Mutating a minibinder against a PaaI family thioesterase

A tyrosine sits among valines, an isoleucine and a methionine on the strands of the target, a PaaI family thioesterase from Cryomorphaceae. The binder, 74 residues long, lays two helices across this patch and its polar rim. Every structure here is modelled, and every verdict on binding is a prediction drawn from the modelled interface, not a measurement.

Target sequence: MNEILKKYDKVNAFGALLGLELNVIEPGKVVYRMEITEKHLSNPAAAHGGAIASMMDGILGVSALSLATEKHRLVSTVEFKINYFAPIKLGDKLVGVGQVVFEGNRLISSEGTIYCENENMNVVCKGLGTFNSYPVEKNMMLGGEGDGD

Starting binder: SSEAIRHLEDPEAMFEEMIRILKRRIKAVKRKIKREGASDDLEEQLEQNESALEMVEDILESVKRKLKKQKAQQ

The two are predicted to dock like this:
Amino acid sequence: MNEILKKYDKVNAFGALLGLELNVIEPGKVVYRMEITEKHLSNPAAAHGGAIASMMDGILGVSALSLATEKHRLVSTVEFKINYFAPIKLGDKLVGVGQVVFEGNRLISSEGTIYCENENMNVVCKGLGTFNSYPVEKNMMLGGEGDGD
Amino acid sequence: SSEAIRHLEDPEAMFEEMIRILKRRIKAVKRKIKREGASDDLEEQLEQNESALEMVEDILESVKRKLKKQKAQQ
């Protein structure tokens, strides 16, 4: 579990570019931080919605991944939704919290909230995502081929 | 009515709960190390949980500082 999440964090070049700071509270619950700098802006007055969506994607996805890896499974995004409630500007310090709200055999759903820490934790964004979980190992590779037929 | 929006959560209580979770997990890992000896995996788990605790404690301190300032202005 920790090894998969550590490898994810090491190879996530886009997250590093955005300055995302990820921590797992427990499997299925995460906290993120990201400070808005010039590279996040769509214009001088506002952060790019895509940068915020990328933060939310991480919040929702790692919440699901951290739970799935407890059972040696990975996740892939089926869909997620994001609602923006307030403008986000240069210098804002964002805190994101993610939590799994449903775990089935194949599907995991997670919710996320982004707060602006420097604005009294005002809620600026909420999201909900659904992820498909699948085994890390290849279960089918031993079928007919393994029998030597 | 059944789809309540969670806009007014209590962030202080939320982060306090996260701290309780992390402290419990750190204690469990330390007990396992004491019983079974250290390993790279257990040390990594401890480091990750301690990093998470540091972040959440810093966030909580920031939240508490803002609330104290607001009360003083009233």

At the outset, the binder's first helix covers target I25, V95, V97, Y115 and M121. Its second helix meets target K6, N23, R33 and E117. All mutations are in the binder, and each variant is built on and compared with the incumbent, the best design so far.

The first variant combines A4L and M55Q. A4, early in the first helix, has no lasting contact, while M55 in the second helix rests against target E21, N23, V31 and R33. The variant's predicted affinity for the target increases, and it becomes the incumbent. Q55 stays against target N23 and hydrogen bonds to R33, and binder M18 gains target V31. An amide plausibly suits these polar neighbors better than methionine does. L4 still finds no partner, though the mutations are not tested separately.

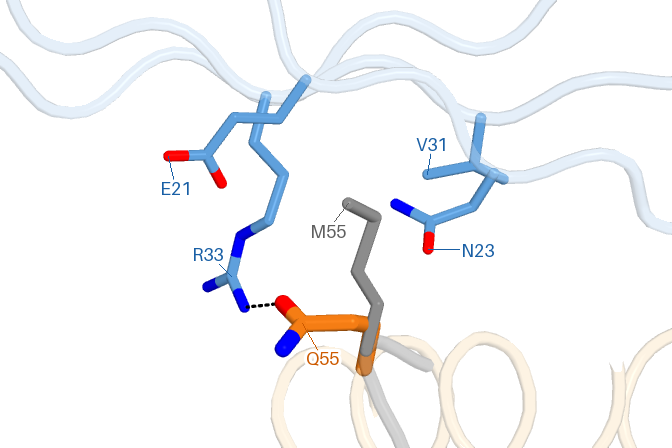
M55Q beside target E21, N23, V31 and R33, with the old side chain gray, the new one orange and target residues blue. Throughout, dashed lines are the polar contacts of just the one model drawn; the description keeps to bonds found in a majority of the models.

Next come R25K and A52V. R25, in the first helix, lies against target E26, and A52, in the second, against target N23. The pair is expected to weaken binding and is dropped. K25 trades E26 for a hydrogen bond to the backbone of target I25, V52 stays on N23, and binder D41 loses a salt bridge to target K6. Lysine may cover E26 less well than the longer arginine, but the bulkier valine could also contribute.

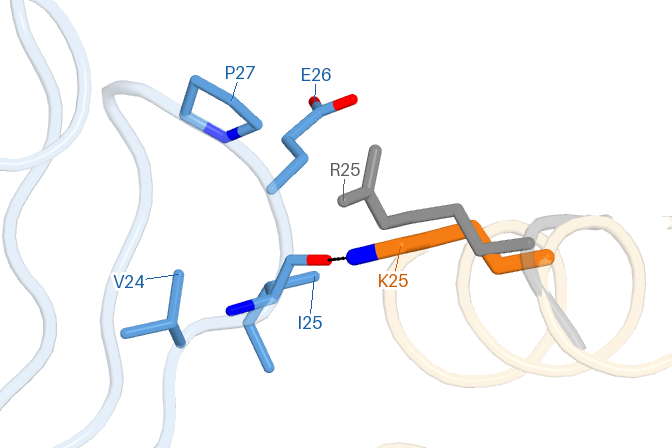
R25K with target V24, I25, E26 and P27.

P11Q and I21F both alter the first helix, where P11 grazes target Y115 and I21 sits against target I25 and E26. Under these mutations, predicted affinity goes down sharply. The model cannot place the binder reliably, so there are no new contacts to read. A phenyl ring may be too large at 21, or glutamine too polar beside the hydrophobic patch.

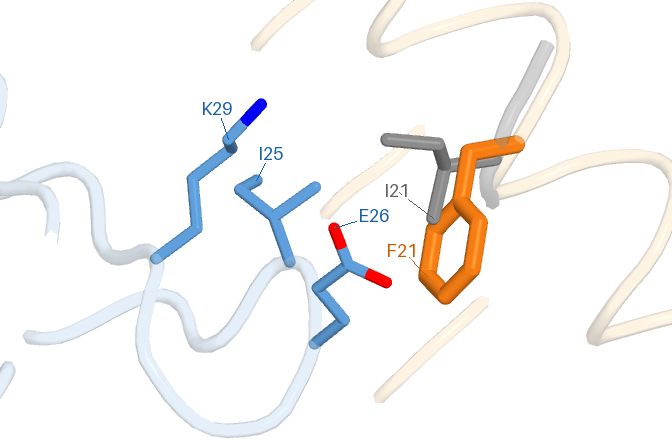
I21F overlaid on the incumbent's pose, with target I25, E26 and K29.

I21F is then paired with K66Y. I21 again starts from target I25 and E26, while K66, late in the second helix, touches target N120 and hydrogen bonds to its backbone. This variant probably binds far less strongly. Its placement is again uncertain. The shared F21 is the natural suspect, although it never appears alone and Y66 also removes a flexible hydrogen bond donor.

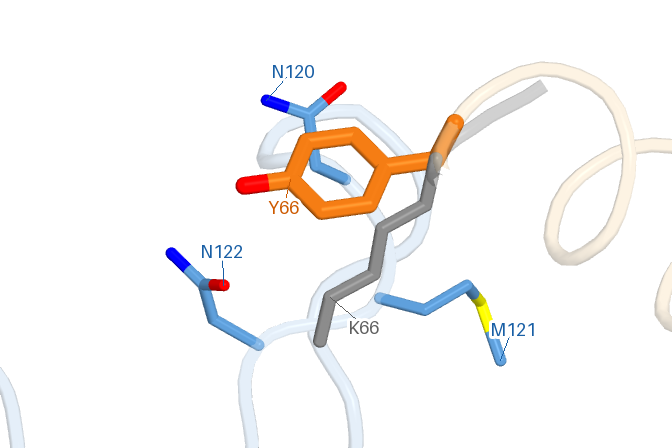
K66Y overlaid on the incumbent's pose, with target N120, M121 and N122.

F15Y and I59Q change one residue in each helix. F15 contacts target V97 and M121, and I59 contacts target R33 and V95. Carrying both, the binder is predicted to bind much worse than the incumbent. No dependable arrangement of the complex emerges. Each mutation brings a polar group to a largely nonpolar surface, where it would likely shed water without gaining a hydrogen bond in return.

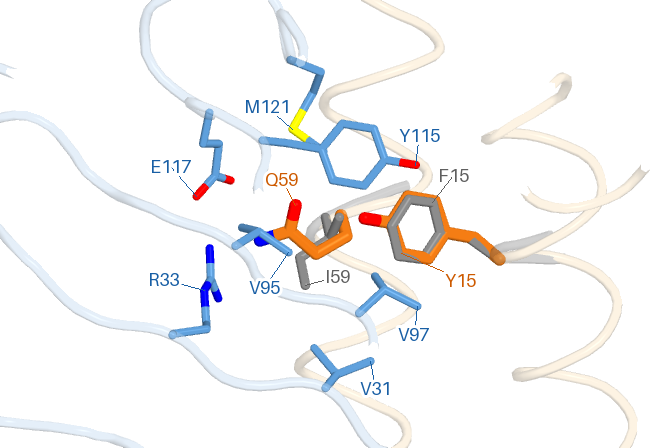
I59Q and F15Y overlaid on the incumbent's pose, with target V31, R33, V95, V97, Y115, E117 and M121.

E44Q and Q48R lie in the second helix, where E44 forms a salt bridge with target K6 and Q48 touches target M1. The variant's computed affinity is roughly maintained, and the incumbent stays. Q44 hydrogen bonds to K6, while R48 keeps M1 and adds a salt bridge to target D9. One ion pair may simply replace another, or charges at this edge may be too exposed to water to matter much.

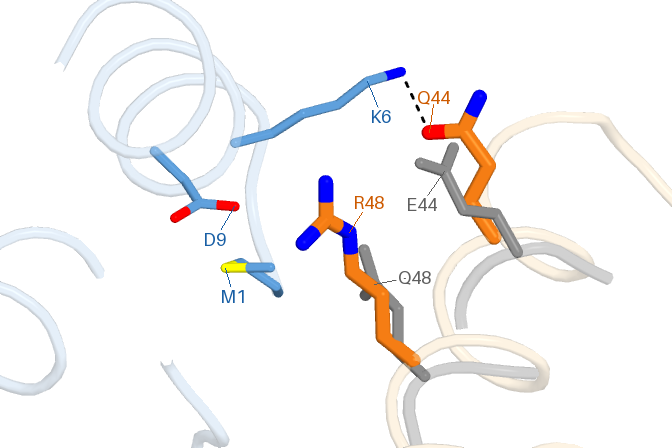
Q48R and E44Q with target M1, K6 and D9.

The next pair is E9L and V56I. In the incumbent, E9 of the first helix forms a salt bridge with target K126, and V56 of the second only brushes target I25. The pair is expected to leave binding about as it is, and is not kept. L9 has no regular partner, whereas I56 reaches target I25 and V31, and binder Q48 gains target K6. The added nonpolar contact could be offsetting the lost salt bridge.

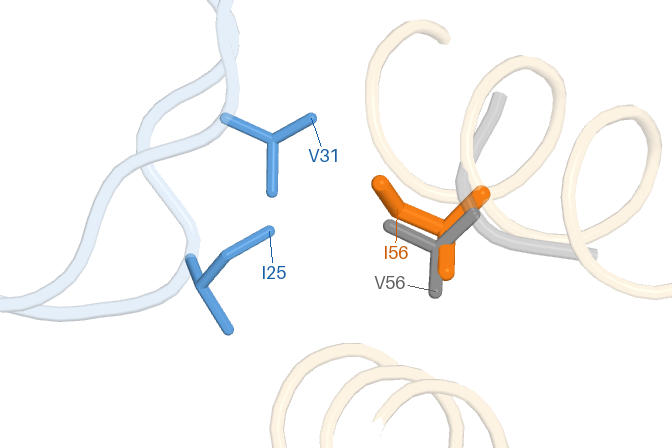
V56I with target I25 and V31.

P11L and V29T return to the first helix. P11 makes only glancing contact with target Y115, and V29 has no stable contact. Under these mutations, predicted affinity goes up substantially, and the variant becomes the incumbent. L11 lies against target Y115 and M121. Nearby, binder L4 reaches target N120, and binder H7 meets Y115 and hydrogen bonds to the backbone of M121, although binder M14 leaves Y115 and binder Q48 leaves target M1. Leucine offers more nonpolar surface than proline and restores a backbone NH, which may help the start of the helix settle against the target. T29 remains out of contact, so L11 is the likelier cause, though it is not isolated.

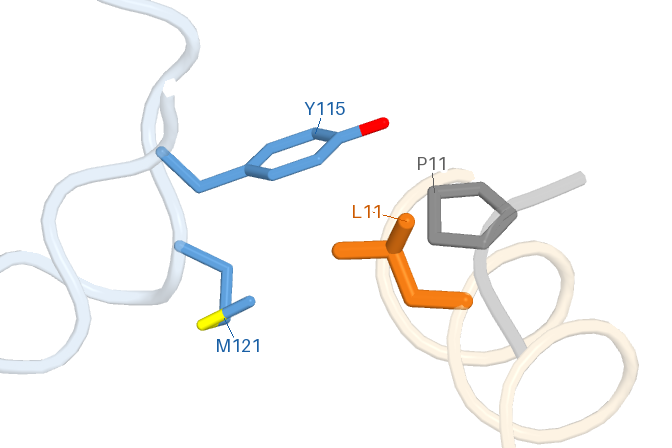
P11L with target Y115 and M121.

On this new background come L4A and M14E, both in the first helix. L4 touches target N120, and M14 touches target V97. The variant probably binds about as strongly, and the incumbent stands. A4 lets go of N120, and E14 only skims target K29, V97 and Y115. Position 14 may lie far enough toward the rim for a carboxylate to stay solvated, perhaps helped by K29.

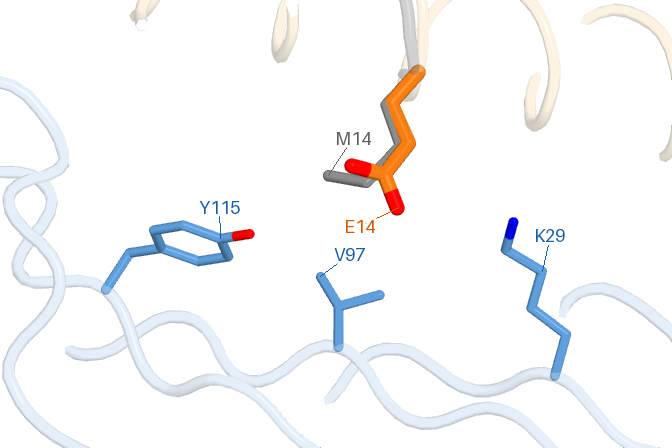
M14E with target K29, V97 and Y115.

F15H and Q55K follow. F15 rests on target V97 and M121, while Q55 touches target N23 and hydrogen bonds to R33. Carrying these, the binder is predicted to bind far worse than the incumbent. The model settles on no trustworthy complex. Histidine, like tyrosine earlier, adds polarity at 15, and lysine would put a positive charge beside R33 while removing a hydrogen bond acceptor. Either could be responsible.

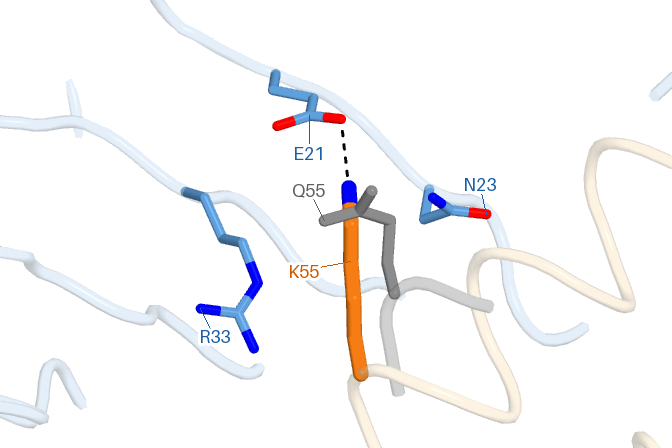
Q55K overlaid on the site, with target E21, N23 and R33.

R25W is combined with N49L. R25 lies along target E26, and N49, in the second helix, is just within reach of target V24. The variant's predicted affinity decreases greatly. W25 makes only faint contact with target I25, E26 and P27, and L49 makes none that lasts. A rigid, neutral ring seems a poor substitute for arginine beside a glutamate, though the leucine may share the cost.

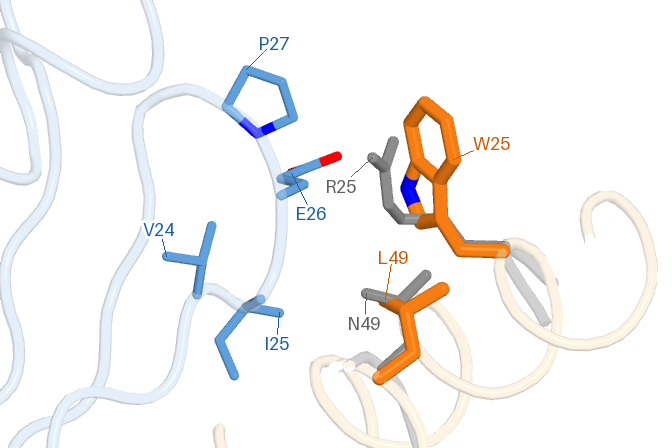
R25W and N49L with target V24, I25, E26 and P27.

L4V and N49S shorten two side chains, with L4 starting against target N120 and N49 grazing target V24. They are expected to leave binding essentially unchanged and are not carried forward. V4 still touches N120, and S49 is clear of the target. Together with the L4A variant, this suggests that size at 4 matters little. The light contact at 49 also looks dispensable.

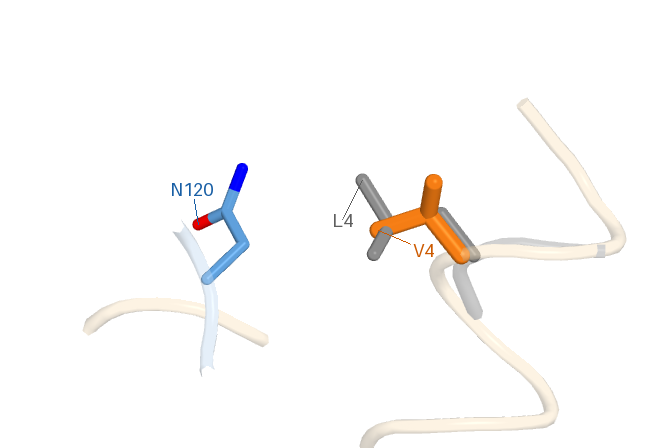
L4V with target N120.

E17L and K66E change the charge on both helices. E17 has no consistent contact, while K66 now hydrogen bonds to the backbone of target E117 and touches N120. Under this pair, computed affinity goes down steeply. The binder adopts a different pose, with E66 faintly touching target I25 and L17 still unengaged. Glutamate cannot donate lysine's hydrogen bond and may be repelled by E117, which could explain the move.

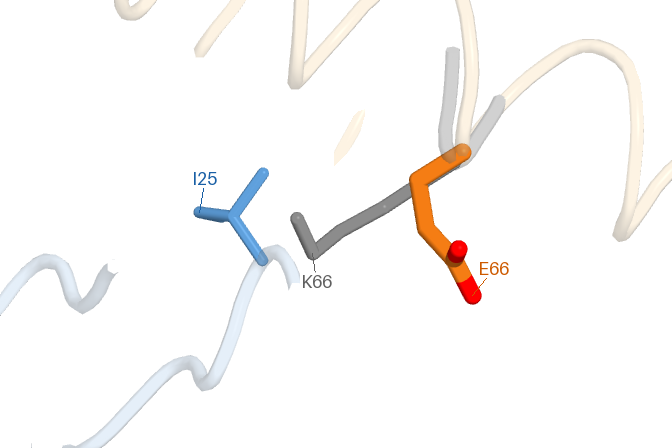
K66E with target I25, the old binder overlaid on the new pose.

Then come M18L and Q45S. M18, in the middle of the first helix, is nestled among target I25, K29, V31 and V97, and Q45, in the second, brushes target N2. The variant probably binds much less strongly. L18 turns up against target Y115 and M121, which implies that the binder has shifted, and S45 has no persistent contact. Branched leucine may not fit where the slender, flexible methionine does. Position 18 is the likelier cause, since Q45 was hardly involved.

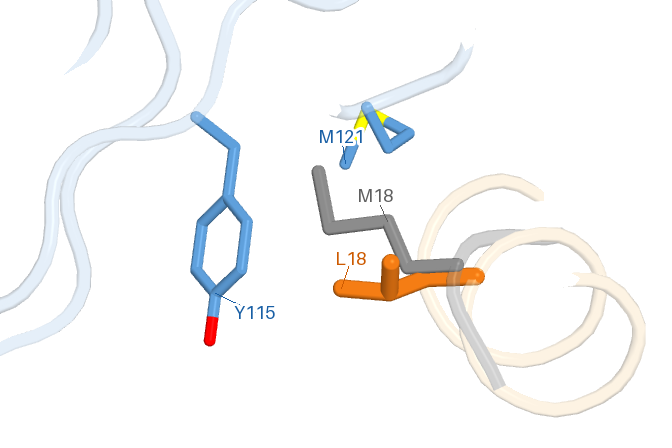
M18L with target Y115 and M121, the old binder overlaid on the new pose.

E44D and Q70Y sit toward opposite ends of the second helix. E44 leans on target K6 and forms a salt bridge with it, and Q70 is at the fringe of target N120. Carrying both, the binder is predicted to bind much like the incumbent, which stays. D44 keeps the salt bridge, and Y70 lies against N120 and hydrogen bonds to it. Binder Q48 regains target M1, while binder V63 loses target M121. These small gains and losses may cancel.

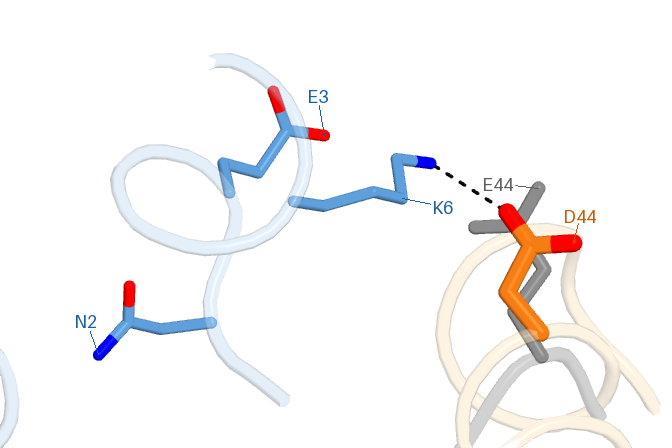
E44D with target N2, E3 and K6.

R25L and E44R replace the residues that face target E26 and K6, respectively. The variant's predicted affinity decreases markedly. The pose changes, and neither new side chain holds on to the target. L25 gives up the positive charge beside E26, and R44 would bring like charge toward K6, so both plausibly disfavor the original placement.

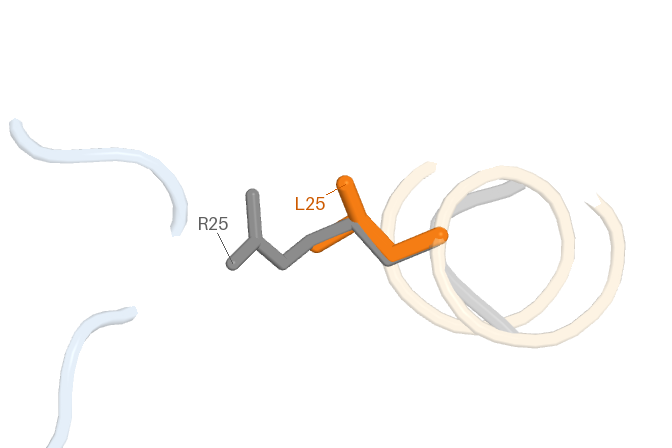
R25L, with the old binder overlaid on the new pose and no target residue near enough to draw.

The best design overall is the P11L and V29T variant, which also carries A4L and M55Q. It is predicted to bind far better than the starting binder, and its interface is modelled with confidence.

Final binder: SSELIRHLEDLEAMFEEMIRILKRRIKATKRKIKREGASDDLEEQLEQNESALEQVEDILESVKRKLKKQKAQQ

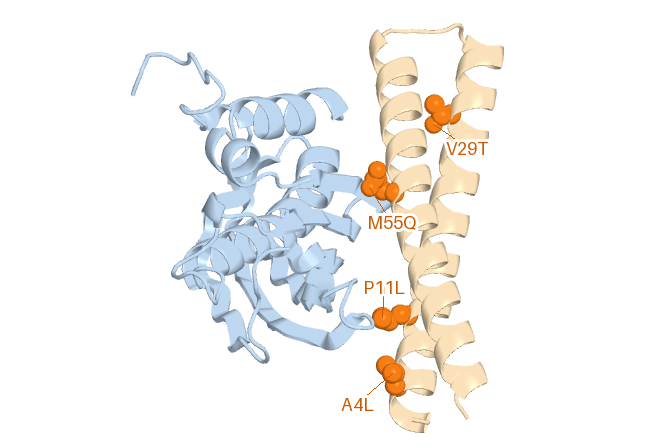
The whole final complex, with the target pale blue, the binder pale orange and side chains that differ from the start as orange spheres.

The predictions favor a well-fitted nonpolar face over the target's strands. Binder L11 covers target Y115 and M121, supported by binder H7, L8 and V63. Binder F15 covers target V97 and M121, binder M18 fits among target I25, K29, V31 and V97, binder I21 and L22 cover target I25, and binder I59 covers target V95. Polar groups at 15 or 59, an aromatic ring at 21 and leucine at 18 all appear in poorly predicted variants, though always alongside another mutation.

Around that core, the predictions favor complementary polar side chains on the binder: arginine at 25 beside target E26, glutamine at 55 and aspartate at 58 for target R33, and serine at 62 and lysine at 66 for target E117. Position 44 accepts glutamate, aspartate or glutamine opposite target K6. Even lysine looks a doubtful replacement for R25, and like charges facing target K6, R33 or E117 are best avoided. Binder positions 4, 14, 48 and 70 appear tolerant, and extra contacts at the edges bring no clear predicted gain.